Biochemist: The target is a carrier domain-containing protein from Eubacteriales: MEERVKEIIAEAFEELNAQMDADDQILFDEDLNLIGSKGILDSLSFVTLIAIIEDLISEHLDKSIIIVNDKAFSQDRSPFHSVSSLTHYITDLLMEEG

The starting nanobody, numbered sequentially along its chain, is: QVQLVETGGGLVQTGGSLRLSCKASGRTSSIFIMGWFRQAPGKERDFVAKIMVVFPITTYADSVKGRFTISRDNASNMVYLLMNNLKPEDTAVYYCAAELDLNFGQTGEEYYDYWGQGTQVTVSS

Predicted starting complex, target first:
Amino acid sequence: MEERVKEIIAEAFEELNAQMDADDQILFDEDLNLIGSKGILDSLSFVTLIAIIEDLISEHLDKSIIIVNDKAFSQDRSPFHSVSSLTHYITDLLMEEG
Amino acid sequence: QVQLVETGGGLVQTGGSLRLSCKASGRTSSIFIMGWFRQAPGKERDFVAKIMVVFPITTYADSVKGRFTISRDNASNMVYLLMNNLKPEDTAVYYCAAELDLNFGQTGEEYYDYWGQGTQVTVSS
């Protein structure tokens, strides 16, 4: 499941990049910081990325999840700070849905 | 980086109202949460209210629920705190703060990356 989620996130970055100017392209990396003090995404790009990921999960895995939810907010540190933390968090959400 | 400037503080009588404003400038596109804190003389700085920038979600400290309203103007990068039915215990320096992450369930000051200089609110008996 985690490897499937990594592939979906990588595809989501390709779709996000397609909506961005050539000078603003994001090179996907598992260690990439997304939001927070070291993050590379602004708030609008982050929301767009999340929407793309949710759509790809529906398309590829036939599941409907909401990524920005109360579970994310109950954690001591946001799960959205990096590609790695986002991958783990989405994997956990998908395993809970069965 | 990000600069936050509070305005609207002042002296007001018990039962009165006041609206604080916070203007964010600089690299504001990475701000996810804006909040208000306050510090009375000799006290710790306490959470008052916060709002998400891209989602219309707010949270309030119990002591201000029903009296204070946090709001945001997307066009002007302004965040407001409307304070109604003010009490002497609301007297404090009010600080605007900004968070670059989505730790919305947390109210500790350690989660905020940028802070304003503060504006004094004094509620007289």

How does it sit?

Structural biologist: In CDR1, S29 hydrogen-bonds to target S43, and F32 rests against target I35, S43 and F46. CDR2 covers target V47 and F73. CDR3 reaches target I35, G36, F46, F73 and F80 and hydrogen-bonds to the loop carrying D76 and S78. These structures, and every effect on binding we discuss, are computed rather than measured.

Biochemist: What does Y111I in CDR3 do?

Structural biologist: It is predicted to bind far worse. Y111 hydrogen-bonds to the backbone of target D76, which an isoleucine side chain cannot do. The variant has no reliable pose, so blaming that bond is tentative.

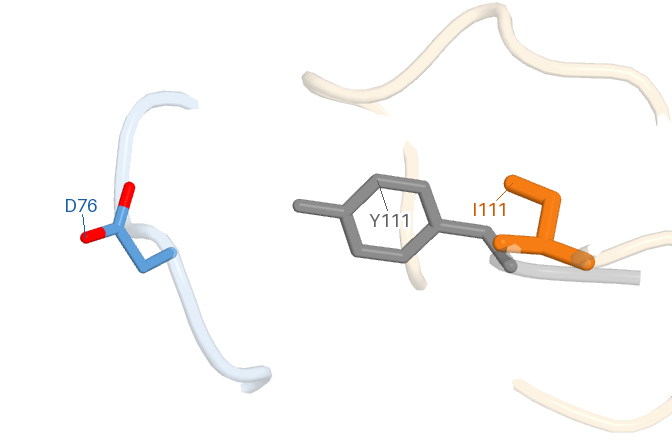
Y111I beside target D76, with the old side chain gray, the new one orange and the target blue. Here and below, any dashes link polar atoms that lie close in one sampled model; some don't hold up in repeat predictions, and the text doesn't count them.

Biochemist: And I57E in CDR2?

Structural biologist: That comes out ahead in the prediction and becomes the incumbent, the design later steps build on. Neither residue touches the target consistently, so contacts do not explain the gain.

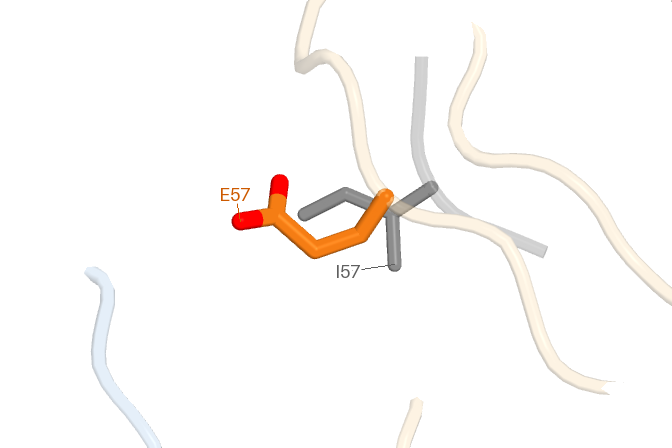
I57E, with no target residue near enough to draw.

Biochemist: What about L102F in CDR3?

Structural biologist: It is expected to reduce affinity, so leucine stays. The ring keeps leucine's contacts with target I35, F46 and F80 and adds V68. Binder Q106 settles against target D76, while Y111 loses its bond there. The extra bulk may shift the loop unfavorably in this setting.

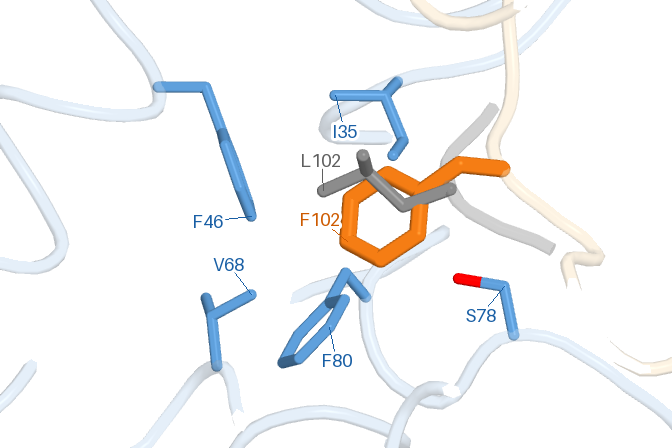
L102F among target I35, F46, V68 and F80.

Biochemist: How does F55L in CDR2 fare?

Structural biologist: Predicted binding is about unchanged, and F55 stays. In the incumbent its ring lies against target F46, V47 and V68. Leucine only grazes V68, and binder L102 loses target I35 and F46. Why this costs so little is unclear.

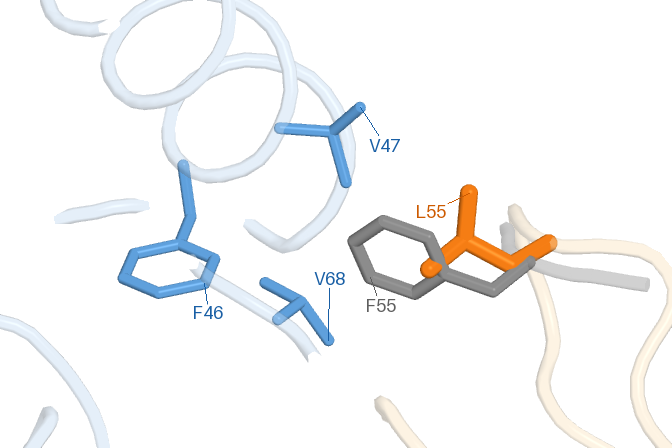
F55L near target F46, V47 and V68.

Biochemist: What happens with M52S, L102F and Q106A together?

Structural biologist: The trio is predicted to strengthen binding, and all are kept. S52 gives up methionine's contact with target F73, which binder F55 and F102 now reach. F102 also meets target A72 and keeps F80, leaving I35 and F46. A106 nestles against target D76, which glutamine only brushed.

Elsewhere, binder D101 gains a hydrogen bond to target H81, E57 nears the like-charged target D70, V54 loses its packing and Y111 loses its bond. Since L102F alone fell behind, the smaller residues may make room for the ring, but no single substitution can take the credit.

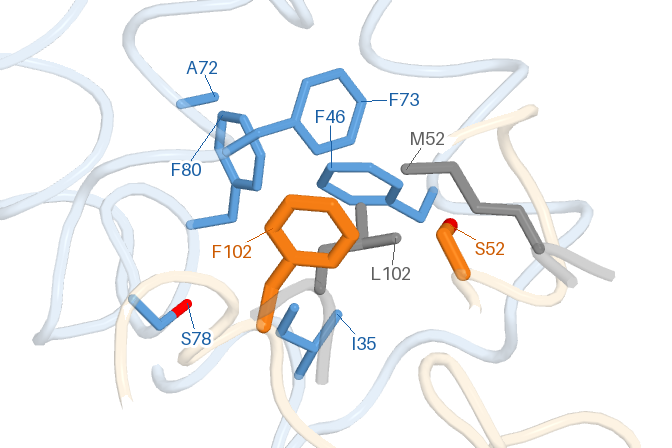
L102F and M52S with target I35, F46, A72, F73 and F80.

Biochemist: What does S30Y do in CDR1?

Structural biologist: It is expected to enhance affinity and joins the incumbent. Serine hardly reaches target L41 and D42, whereas tyrosine lies against both. The broad ring probably covers loop surface that serine leaves exposed.

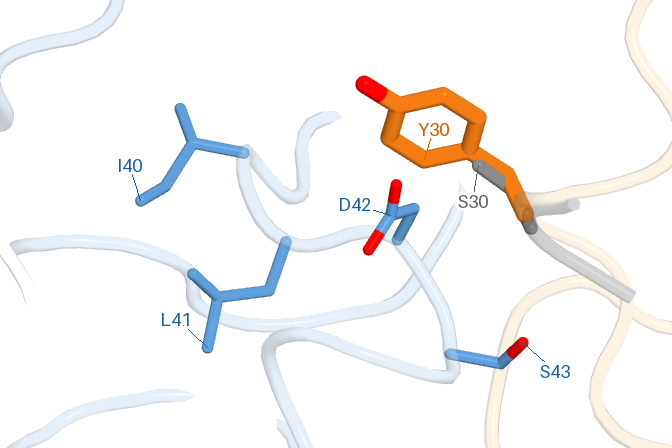
S30Y beside target L41 and D42.

Biochemist: And F104L in CDR3?

Structural biologist: It comes out far behind in the prediction, so F104 remains. Leucine still touches target F73, and binder F102 gains target V68, but binder F55 loses F46 and F73. I infer that the ring at 104 helps organize the aromatic cluster around target F73.

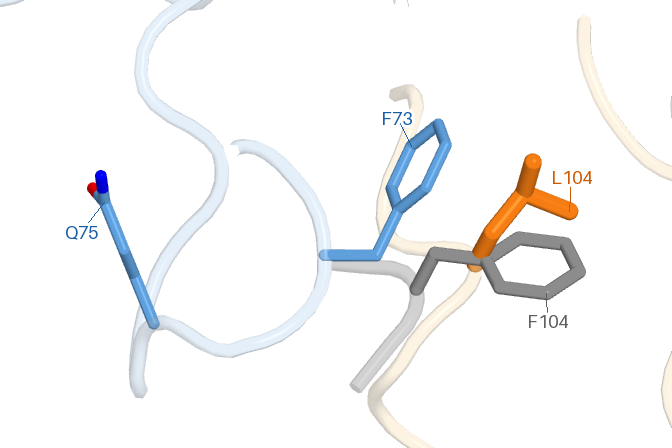
F104L with target F73 and Q75.

Biochemist: What about P56G in CDR2?

Structural biologist: This step is predicted to bind better and is carried forward. Neither residue has a lasting target contact. Glycine allows backbone angles that proline forbids, so the loop may settle more comfortably, though contacts cannot confirm that.

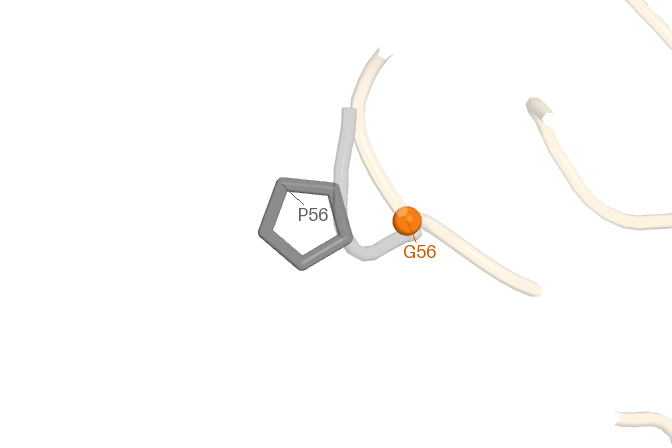
P56G, with no target residue within drawing range.

Biochemist: How does G105Q in CDR3 turn out?

Structural biologist: It is predicted to weaken binding sharply, and glycine stays. G105 makes backbone-to-backbone hydrogen bonds with target F73 and Q75. Glutamine lies against F73, S74 and Q75 but retains a bond only to the F73 backbone. Binder D101 also loses target H81. A side chain here probably obstructs the close backbone approach.

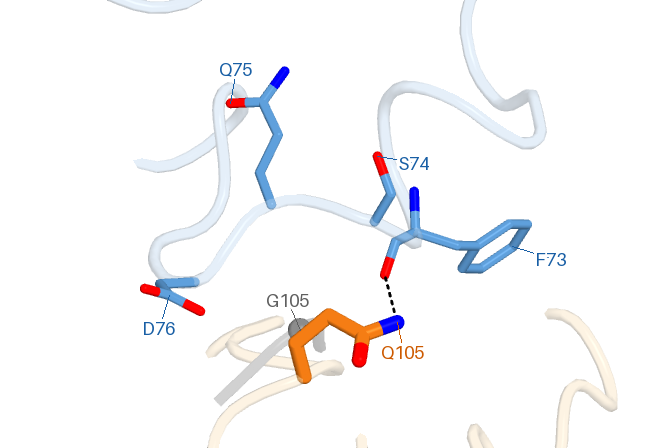
G105Q along target F73, S74, Q75 and D76.

Biochemist: And D101G, in the same loop?

Structural biologist: A large drop in affinity is expected, so it is set aside. D101 rests on target I35 and G36 and hydrogen-bonds to S78 and H81. Glycine only skims I35 and G36 and makes neither bond, and binder F102 loses its backbone bond to target S78. The carboxylate seems to anchor this stretch.

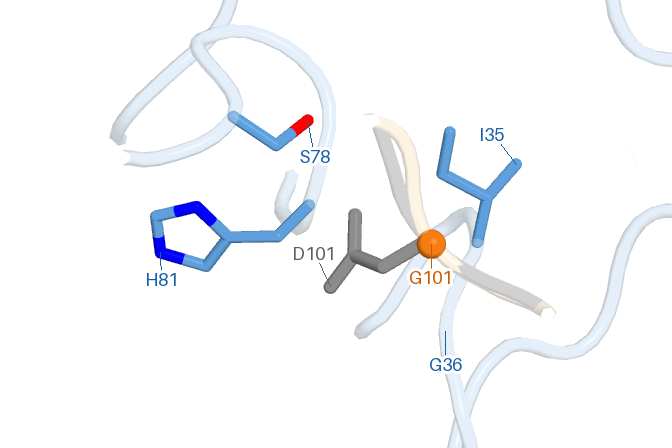
D101G with target I35, G36, S78 and H81.

Biochemist: What does N103H do?

Structural biologist: The prediction puts it far behind, leaving asparagine in place. N103 hydrogen-bonds to the backbone of target S78, whereas histidine leans on R77 instead. The bonds from binder D101 to target H81 and binder F102 to target S78 also disappear. The small amide likely fits a network that the ring disturbs.

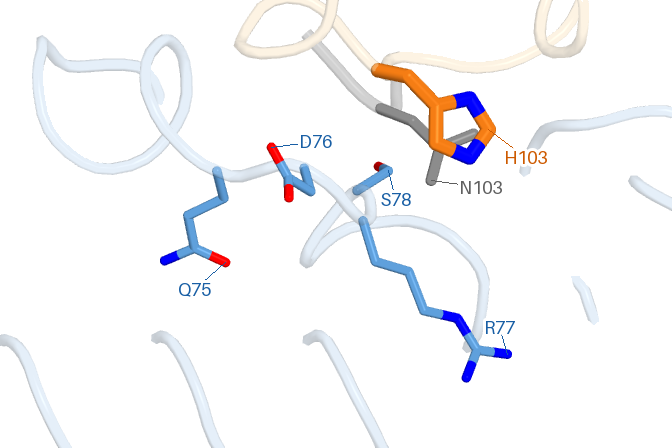
N103H near target R77 and S78.

Biochemist: What about E57R in CDR2?

Structural biologist: It comes out roughly level in the prediction, and E57 is retained. Glutamate sits near the negative target D70, and arginine turns that into a salt bridge. Both touch target F73. The pairing may be too exposed to water to matter, or offset by binder V54 leaving target S43.

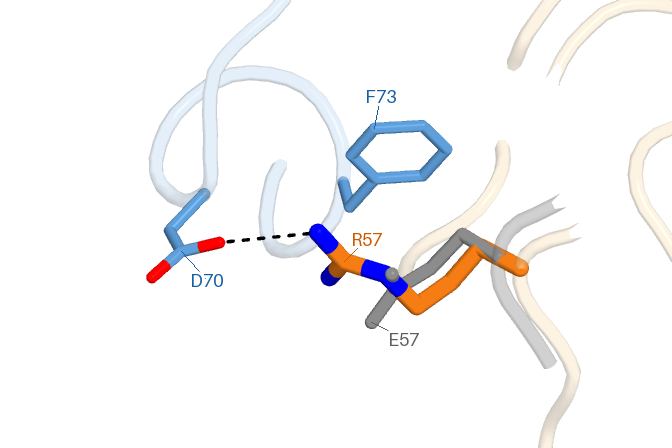
E57R beside target D70 and F73.

Biochemist: And Y30F, D101S and F102L together?

Structural biologist: The combination is predicted to bind much worse, and none is kept. F30 preserves the contacts with target L41 and D42. L102 still meets target F73 and F80 but lacks the backbone bond to S78. S101 forms neither of aspartate's bonds and only brushes target I35, G36 and S78. Given D101G, I suspect the missing aspartate, though this step cannot separate the substitutions.

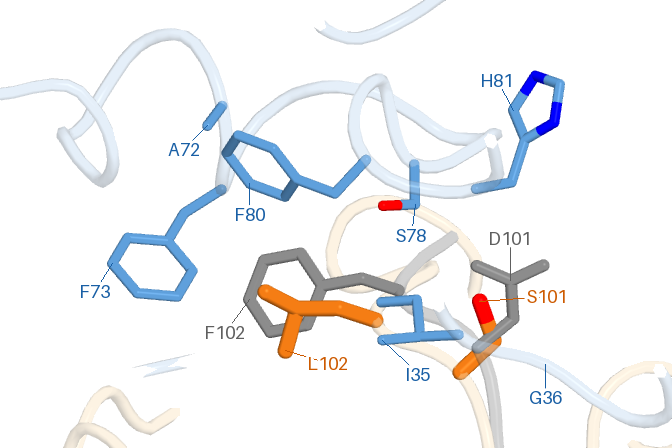
F102L and D101S with target I35, G36, F73, S78, F80 and H81.

Biochemist: How does F55H fare?

Structural biologist: It is expected to reduce affinity greatly, so F55 stays. Phenylalanine now spans target F46, V47, V68 and F73, while histidine holds no stable contact. Binder V54 and E57 lose theirs too. Leucine was tolerated in an earlier incumbent, suggesting that this patch needs hydrophobicity more than a ring.

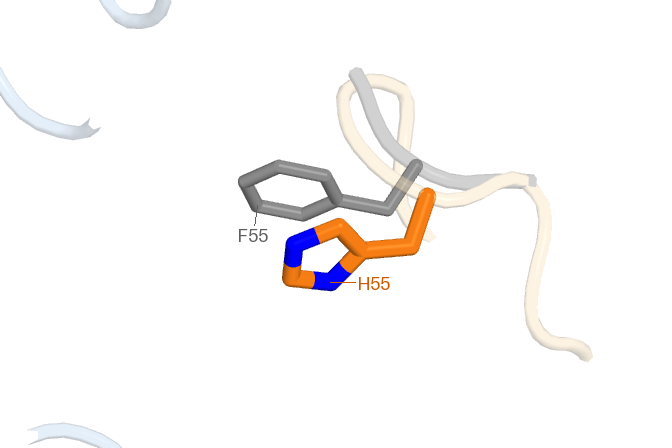
F55H, with the old binder overlaid on the new pose and no target residue close enough to draw.

Biochemist: What about L100I in CDR3?

Structural biologist: Much weaker binding is predicted, and leucine remains. Both residues touch target G36 and bond to its backbone, and isoleucine adds S37. However, binder F102 loses its bond to target S78, and V54 loses target S43. Branching next to the backbone may distort the loop, although local contacts hardly account for such a loss.

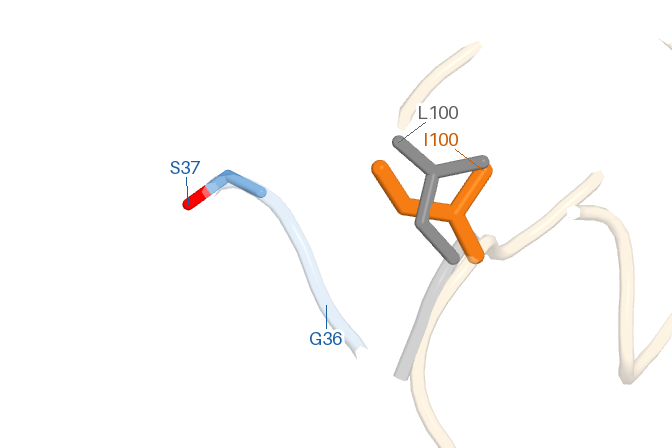
L100I against target G36 and S37.

Biochemist: And A106R?

Structural biologist: It falls far behind in the prediction, so alanine stays. Arginine keeps the contact with target D76 and adds a salt bridge, but binder D101 loses its bonds to target S78 and H81, and F55 loses target F73. Accommodating the long side chain probably displaces more valuable contacts.

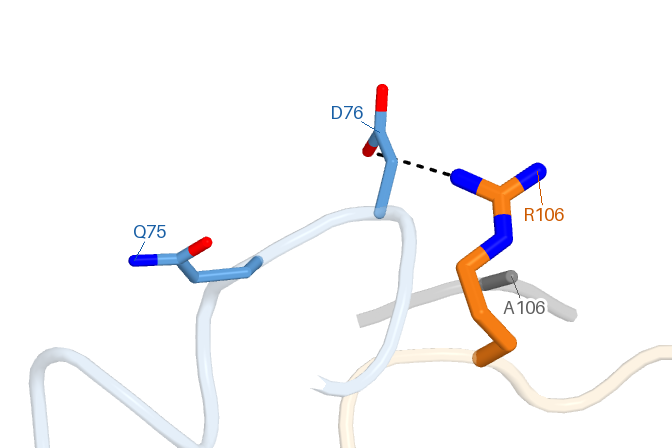
A106R with target Q75 and D76.

Biochemist: Which design is best overall?

Structural biologist: The one carrying S30Y, M52S, P56G, I57E, L102F and Q106A. It has a confidently modelled interface and is predicted to bind far better than the start: QVQLVETGGGLVQTGGSLRLSCKASGRTSYIFIMGWFRQAPGKERDFVAKISVVFGETTYADSVKGRFTISRDNASNMVYLLMNNLKPEDTAVYYCAAELDFNFGATGEEYYDYWGQGTQVTVSS

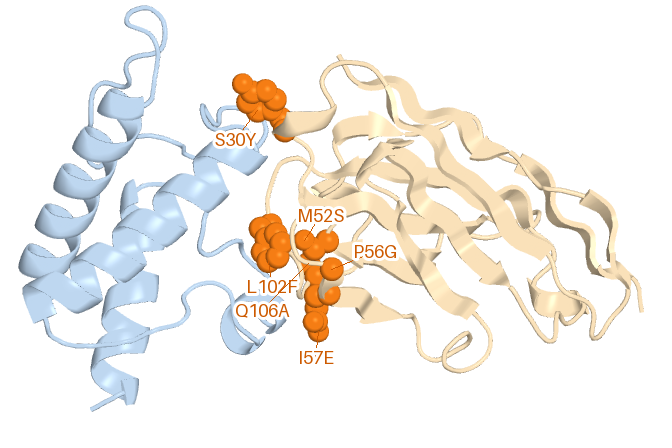
The final complex, with the target pale blue, the binder pale orange and the changed side chains as orange spheres.

Biochemist: So what does this target want from a binder?

Structural biologist: The predictions favor hydrophobic cover beside a precise set of hydrogen bonds. Binder F32 and F55 cover the patch around target F46, while F55, F102 and F104 gather around target F73. Phenylalanine at 102 is favored in the company of small residues at 52 and 106. A broad ring at 30 suits target L41 and D42, next to the bonds from binder S29 to target S43.

In CDR3, they favor leucine at 100 against target G36, aspartate at 101 for target S78 and H81, asparagine at 103 for the S78 backbone, and glycine at 105 for backbone pairing with F73 and Q75. Tyrosine is preferred to isoleucine at 111, and glycine to proline at 56, while 57 accepts either charge.

They argue against a polar ring at 55, leucine at 104, isoleucine at 100, and added bulk at 103, 105 or 106. Neither new salt bridge improves predicted binding, so avoid trading the CDR3 hydrogen bonds for a charge pair.